# Reshaping a minibinder against a Fusobacteriaceae FMN-binding domain

The target was an FMN-binding domain protein from Fusobacteriaceae, possibly a single domain of a longer chain.

Target sequence: MRKIDKIRRLGVVLFICSGIFTGFYEMATVLPEFKGKGQGFSGEVSVKVSMSGDEIKNIMVTSHGDTPEIAQMAIDNIIPEIIITQSIEVDDIGGATYTSRGIKEAVGNAIEKSKLL

Starting binder, a helical minibinder of 92 residues: SELKRLRREFARIFKRIARARRRHAASSSPEERARLEREGRRLARELARVVRAMFDAKGEHEGEEETVQAILNAPNLNELFWNAVKAYQYLQ

Backbone model:
């Protein structure tokens, strides 16, 4: 995380783009990631959730089928709230209800996968 | 344990900030917007107190004043929201 990077941002979707450099490799290999899927407005929402034990450390939305501006609004607002509160029980974003629900479903799906072992 | 308790308190205040931000963005009522702005300033003070306690619990004070002042001096709910996110990330 860190991160961090960190700053992005800011409700920003973080993604793994650093597989080429060994420095980034260390961070990626330390935390298990779990993939999850949910139904958005126009298609499937896919996420990768990085976990440390039961703690959500990062959430990256890897794909969605929704209008980019609407999806980004949901991503920017929901991801930080889930991470900070450690719960998918957060309000939908007005104007992006289906995307919000798809993200929460996908994250919940990933978290459930982390518990199967 | 004390840091875990403070993180929960941070989360509760952050949820109220997030809700106020969303309601403010959705409202066309000048009275409601003004009320939400006052609520935001109150929430900023509450959050700043928790953030100072988190720095104390960690025993590390580098960046504390900058972090706290960013929260207290946020000019609007949007900046308060993002400054709270930055504070959380810094304190992890």
């Amino acid at each position: 995380m860190r991160k961090i990077d960190k700053i992005r941002r800011l409700g920003v979707v973080l993604f793994i783009c650093s597989g080429i450099f060994t420095g980034f490799y260390e961070m990626a290999t330390v935390l298990p990631e779990f993939k999850g899927k949910g139904q958005g407005f126009s298609g499937e929402v896919s996420v990768k959730v990085s976990m440390s034990g039961d703690e959500i450390k990062n959430i990256m939305v890897t794909s969605h089928g929704d209008t980019p501006e609407i999806a980004q609004m949901a991503i920017d607002n929901i991801i930080p709230e889930i991470i900070i509160t450690q719960s998918i029980e957060v309000d939908d974003i007005g104007g992006a209800t289906y995307t919000s629900r798809g993200i929460k479903e996908a994250v919940g799906n990933a978290i459930e996968k982390s518990k199967l072992l | 344990s004390e840091l875990k308790r403070l993180r929960r308190e941070f989360a509760r205040i952050f949820k109220r900030i997030a809700r106020a931000r969303r309601r403010h963005a959705a409202s066309s009522s000048p009275e409601e917007r003004a009320r939400l702005e006052r609520e935001g300033r109150r929430l900023a003070r509450e959050l700043a107190r928790v953030v100072r306690a988190m720095f104390d619990a960690k025993g590390e004070h580098e960046g504390e004043e900058e972090t706290v002042q960013a929260i207290l001096n946020a000019p609007n709910l949007n900046e308060l929201f993002w400054n709270a996110v930055k504070a959380y990330q810094y304190l992890q």

The site centred on a target helix carrying Asp76, Asn77, Pro80, Glu81, Ile84 and Thr85, with Asp91 in a loop beyond it. The binder approached this surface with its first and fourth helices. All structures and binding changes described here came from computational prediction, and none was measured. Each variant was made from the best design so far, the incumbent, and compared with it.

## 1. Position 88

With valine in place of the binder's Tyr88, predicted affinity for the target fell. Tyrosine, on helix 4, had rested against the target's Ile84. Valine still reached that residue, in a shifted pose, but its short, branched side chain probably covered less of it than a ring did.

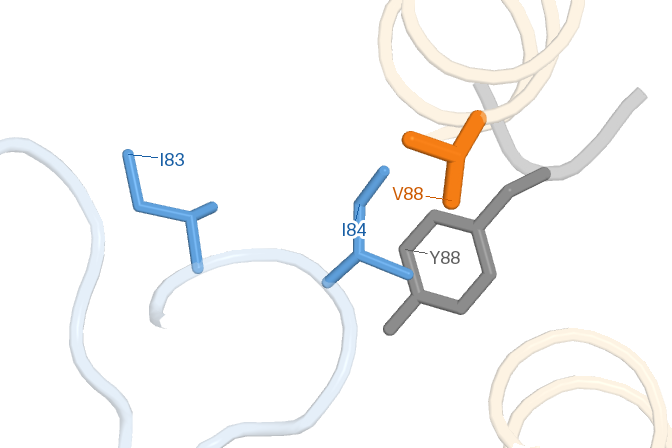
Valine in place of Tyr88 near target Ile83 and Ile84, with the old side chain gray, the new one orange and target residues blue, as in all the close-ups. Dashes in these pictures mark polar contacts in a single prediction; the description keeps to bonds found in a majority of the models.

## 2. Position 86

Predicted affinity after putting serine in place of the binder's Lys86 was essentially unchanged. The binder settled differently, but neither side chain at this helix 4 position made a lasting contact with the target, so there was apparently little to lose.

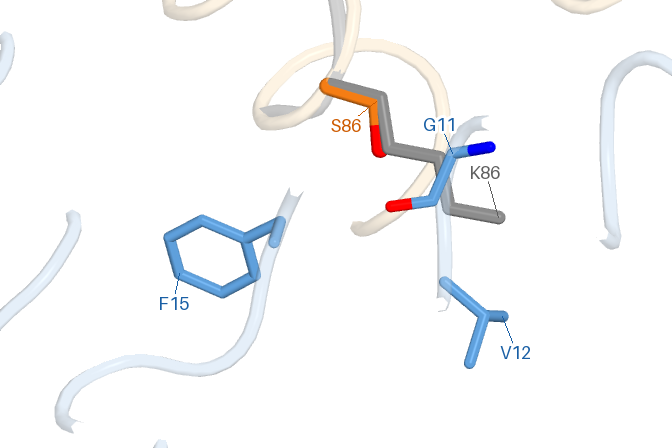
Serine in place of Lys86, with target Gly11, Val12 and Phe15 and the old binder overlaid on the new pose.

## 3. Position 15

If I had to sum up the prediction for threonine in place of the binder's Lys15, I would say neutral. From helix 1, lysine had lain against the target's Thr85 and hydrogen-bonded to the backbone of Glu89. Threonine only grazed Thr85, but the binder moved and its Arg7 gained a salt bridge to the target's Glu55, perhaps offsetting the loss. Lysine stayed.

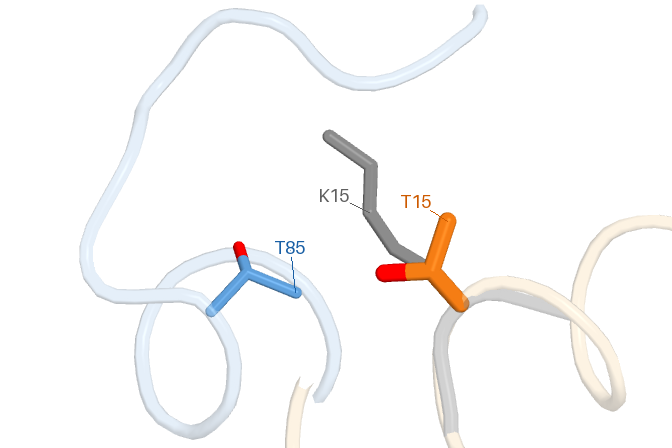
Threonine in place of Lys15 beside target Thr85, with the old binder overlaid on the new pose.

## 4. Position 81

With leucine in place of the binder's Phe81, modelled affinity dropped. The phenylalanine, on helix 4, had only brushed the target's Asp76 and Asn77, yet the variant could not be placed reliably. Such light contacts hardly explain the loss, though the smaller side chain may have filled the space less well.

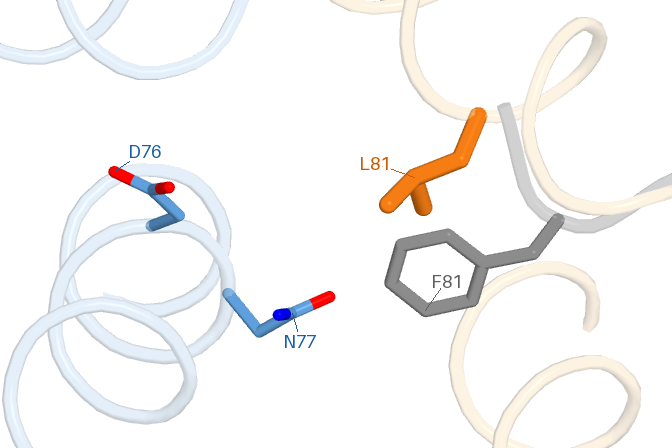
Leucine in place of Phe81, with target Asp76 and Asn77.

## 5. Positions 14, 15 and 19

After putting methionine in place of the binder's Phe14, alanine in place of Lys15 and lysine in place of Arg19, predicted affinity was sharply reduced. On helix 1, Phe14 had leaned on the target's Glu81 and Ile84, Lys15 had engaged Thr85 and Glu89, and Arg19 had formed a salt bridge with Asp91. No dependable pose emerged, and the loss could not be assigned to any one mutation.

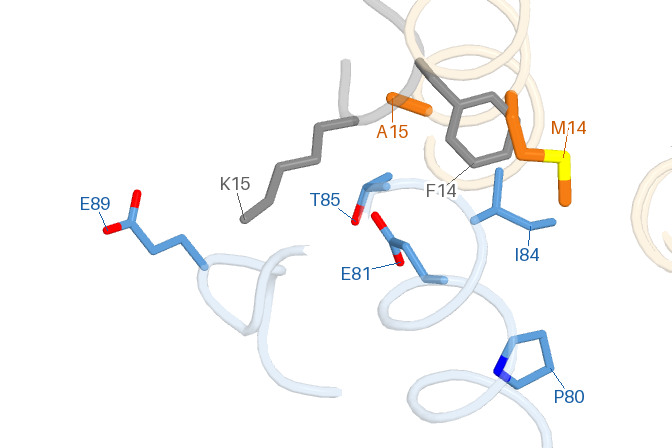
Methionine in place of Phe14 and alanine in place of Lys15, with target Pro80, Glu81, Ile84, Thr85 and Glu89.

## 6. Position 14

My verdict on the prediction for arginine in place of the binder's Phe14 would be much worse. Arginine could in principle have paired with the target's Glu81, but no convincing complex appeared. The phenyl ring had covered both that glutamate and Ile84, and a flexible, charged side chain was presumably a poor substitute for its flat, nonpolar face.

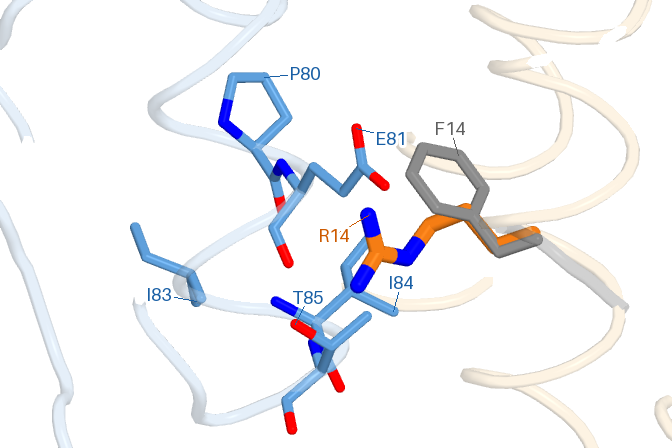
Arginine in place of Phe14, overlaid on the earlier pose, with target Pro80, Glu81, Ile83, Ile84 and Thr85.

## 7. Position 88

With phenylalanine in place of the binder's Tyr88, computed affinity held steady. The pose changed, but the ring stayed against the target's Ile84. Taken with the valine result, this suggested that the aromatic ring mattered and the hydroxyl was dispensable. The incumbent kept its tyrosine.

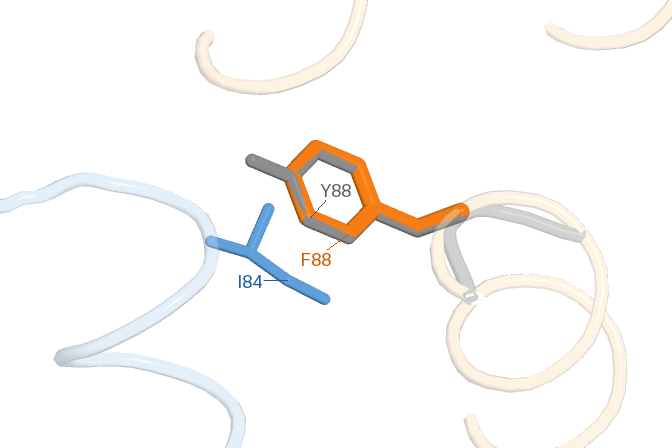
Phenylalanine in place of Tyr88 beside target Ile84, with the old binder overlaid on the new pose.

## 8. Position 14

Expected affinity after putting tyrosine in place of the binder's Phe14 was lower, and the pose became uncertain. Only a hydroxyl had been added to the ring that lay over the target's Glu81 and Ile84. As with arginine, I suspect this spot had little room for a polar tip, although the penalty here was smaller.

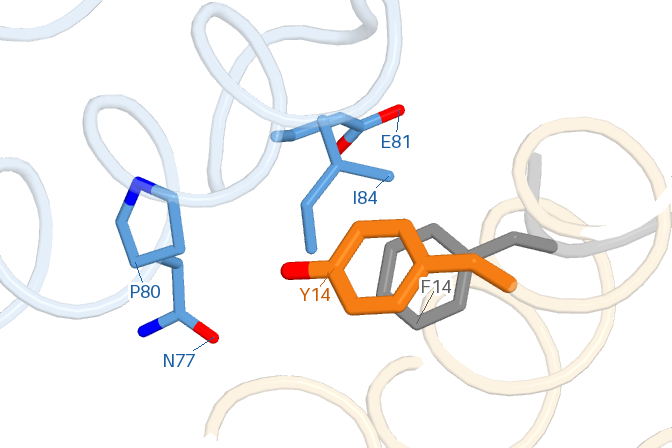
Tyrosine in place of Phe14, with target Asn77, Pro80, Glu81 and Ile84.

## 9. Positions 14, 15 and 22

Summing up isoleucine in place of the binder's Phe14, glycine in place of Lys15 and tryptophan in place of Arg22, I would call the prediction far worse. The mutations removed the ring at the target's Ile84, the lysine at Thr85 and the arginine that had formed salt bridges with Glu81 and Asp91. Glycine also tends to weaken helices. With no trustworthy pose, these effects could not be separated.

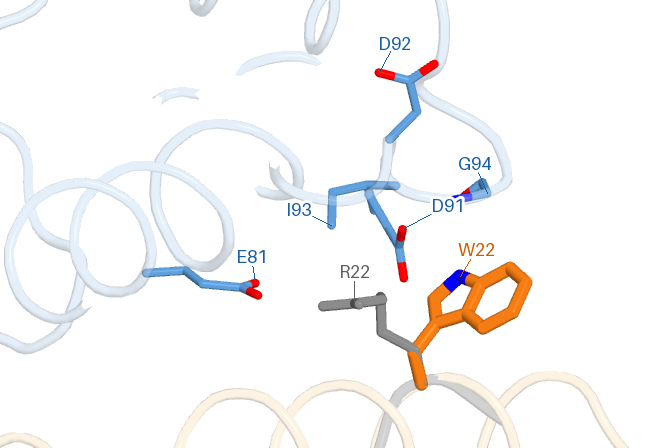
Tryptophan in place of Arg22, overlaid on the earlier pose, with target Glu81, Asp91, Asp92, Ile93 and Gly94.

## 10. Position 10

With isoleucine in place of the binder's Phe10, predicted affinity fell steeply. This helix 1 ring had also rested on the target's Ile84, and the variant had no well-defined placement. Isoleucine is hydrophobic too, so shape seemed the likelier problem, since it is shorter and branches close to the backbone.

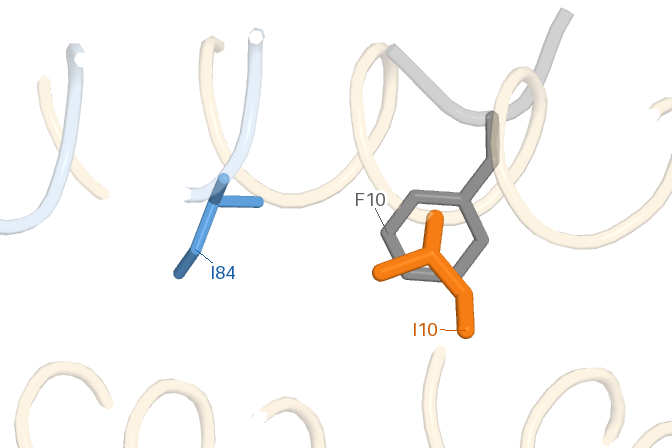
Isoleucine in place of Phe10, with target Ile84.

## 11. Position 11

Modelled affinity after putting leucine in place of the binder's Ala11 was greatly reduced. The alanine's methyl group had sat directly against the target's Ile84 and Thr85. Leucine gave no credible pose, plausibly because its bulk prevented helix 1 from approaching closely.

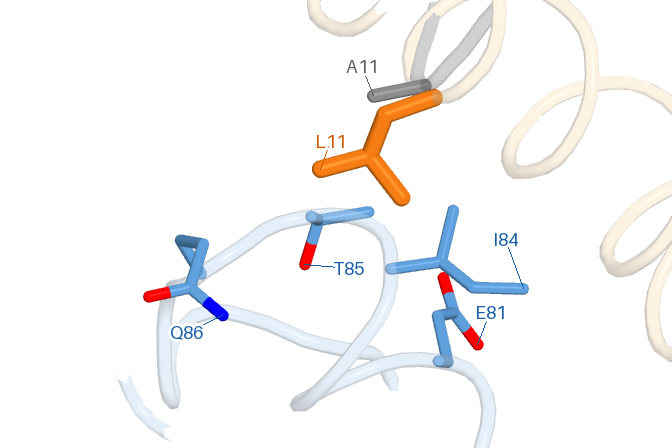
Leucine in place of Ala11, overlaid on the earlier pose, with target Glu81, Ile84, Thr85 and Gln86.

## 12. Position 22

In a word, the prediction for isoleucine in place of the binder's Arg22 was neutral. The salt bridges to the target's Glu81 and Asp91 disappeared, and in an altered pose the isoleucine met Ile93. Exposed ion pairs often contribute little because water competes for them, so a hydrophobic contact may have been an even trade. Arginine was retained.

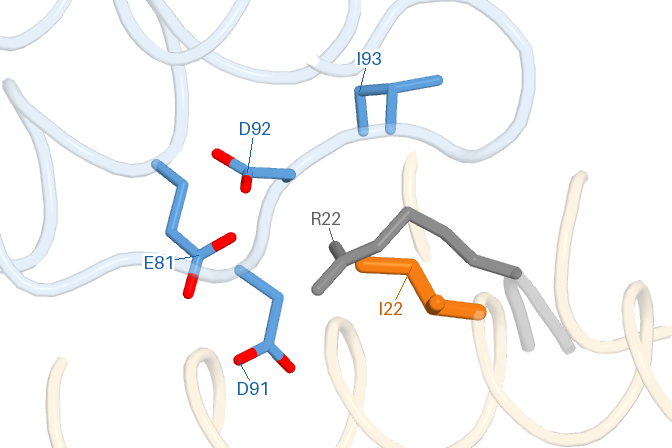
Isoleucine in place of Arg22, with target Glu81, Asp91, Asp92 and Ile93.

## 13. Position 81

With tryptophan in place of the binder's Phe81, predicted affinity rose. Where phenylalanine had skimmed the target's Asp76 and Asn77, the indole settled against Asn77 and Pro80 as the binder repositioned. Proline makes a good partner for an aromatic face, and the order of leucine, phenylalanine and tryptophan suggested that a broader surface helped here. This variant became the incumbent.

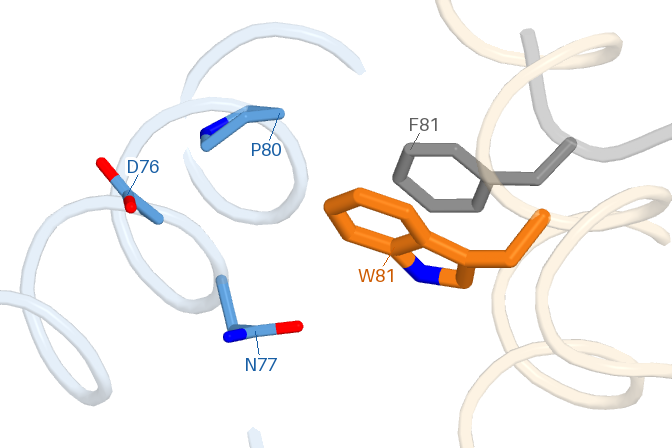
Tryptophan in place of Phe81, with target Asp76, Asn77 and Pro80.

## 14. Positions 21, 22 and 88

After putting histidine in place of the binder's Arg21, asparagine in place of Arg22 and phenylalanine in place of Tyr88, computed affinity was reduced. In the shifted complex, His21 only brushed the target's Asn77, to which arginine had hydrogen-bonded. Asn22 traded the Glu81 and Asp91 salt bridges for a hydrogen bond to the Asp92 backbone, while Phe88 stayed on Ile84. Phe88 alone had been neutral earlier, so I suspect the helix 1 mutations, though neither was isolated.

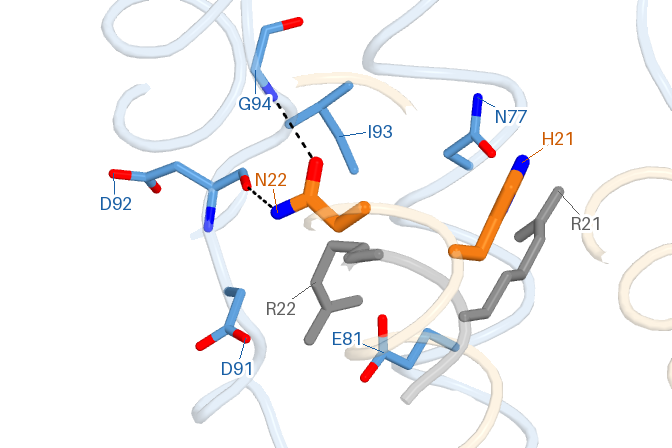
Asparagine in place of Arg22 and histidine in place of Arg21, with target Asn77, Glu81, Asp91, Asp92, Ile93 and Gly94.

## 15. Positions 10, 22 and 90

If I had to sum up alanine in place of the binder's Phe10, tyrosine in place of Arg22 and alanine in place of Tyr90, the predicted result was worse. Ala10 no longer reached the target's Ile84, and Tyr22 lay against Asp91 without the salt bridges. Position 90 had no persistent contact before or after.

As the binder moved, its Phe14 picked up the target's Thr85, and its Trp81 both touched and hydrogen-bonded to Glu81, evidently not enough to compensate. Losing the Phe10 ring was a plausible cause, although the isoleucine variant had fared worse still, in a different background.

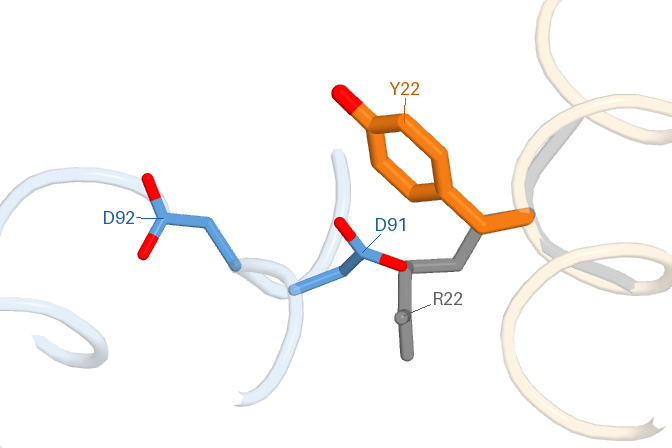
Tyrosine in place of Arg22, with target Asp91 and Asp92 and the old binder overlaid on the new pose.

## 16. Positions 55, 62 and 81

With arginine in place of the binder's Phe55, glutamine in place of Glu62 and leucine in place of Trp81, expected affinity dropped sharply. The pose moved, and Leu81 lost the indole's hold on the target's Asn77 and Pro80, consistent with the earlier leucine result. Positions 55, on helix 2, and 62, in a loop, had no regular target contact in either design, but they could have contributed by disturbing the binder's fold.

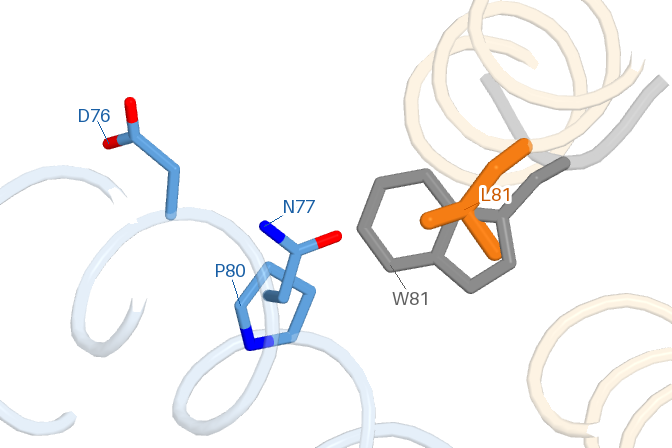
Leucine in place of Trp81, with target Asp76, Asn77 and Pro80.

## 17. Positions 7, 18 and 85

After putting lysine in place of the binder's Arg7, serine in place of Ala18 and tryptophan in place of Val85, predicted affinity was improved. Valine had touched only the target's Pro80, whereas in the adjusted pose Trp85 spread across Pro80, Ile83 and Ile84. Ser18 hydrogen-bonded to Glu81, which alanine had merely grazed. Unlike Arg7 in the incumbent, Lys7 engaged the target, forming a salt bridge with Glu55, albeit near the like charge of Lys57. Each could have helped, but none was tested alone. All three were carried forward.

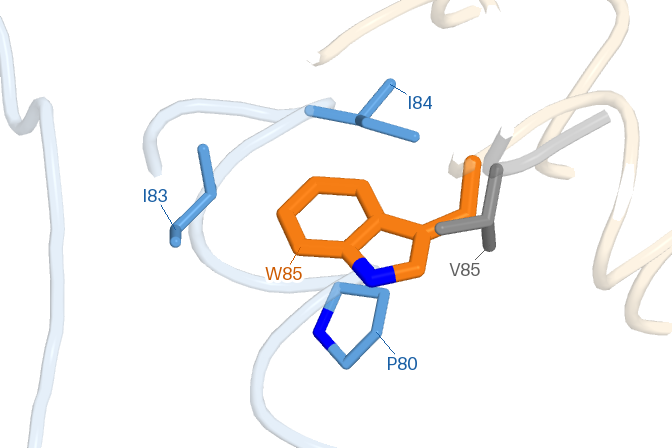
Tryptophan in place of Val85, with target Pro80, Ile83 and Ile84.

## The final design

This last variant was the best overall, differing from the start by Lys7, Ser18, Trp81 and Trp85. It was predicted to bind far better than the starting design, with a confidently modelled interface.

Final sequence: SELKRLKREFARIFKRISRARRRHAASSSPEERARLEREGRRLARELARVVRAMFDAKGEHEGEEETVQAILNAPNLNELWWNAWKAYQYLQ

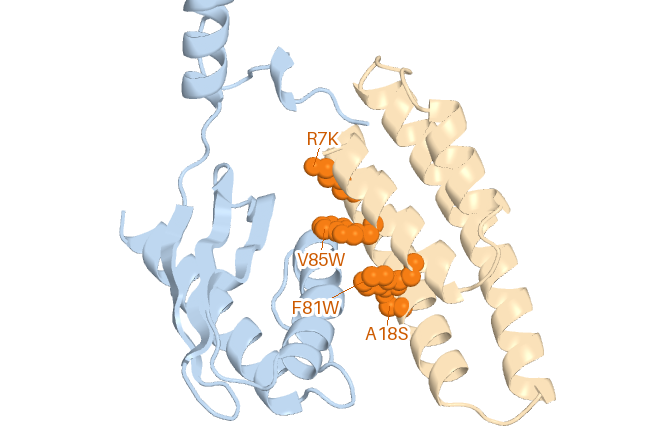
The final complex, with the target pale blue, the binder pale orange and side chains that differ from the start as orange spheres.

## What this target wants from a binder

The predictions favored aromatic cover over the target's Pro80 and Ile84. On binder helix 1, that meant phenylalanine at 10 and 14, with a small alanine at 11. On helix 4, it meant tryptophan at 81 and tyrosine or phenylalanine at 88. The best design added tryptophan at 85, while its Trp82 lay against the target's Asp76 and its Tyr90 against Arg2, with a hydrogen bond to the Met1 backbone.

Around this core, the favored design paired binder Lys7 with target Glu55, Lys15 with Thr85, Ser18 with Glu81, Arg21 with Asn77, and Arg22 with Glu81 and Asp91. Evidence for these individual pairings was weaker, and positions 15 and 22 each tolerated a substitution. The predictions argued against bulk at 11, a polar or charged tip at 14, and aliphatic replacements for the rings at 10, 81 and 88.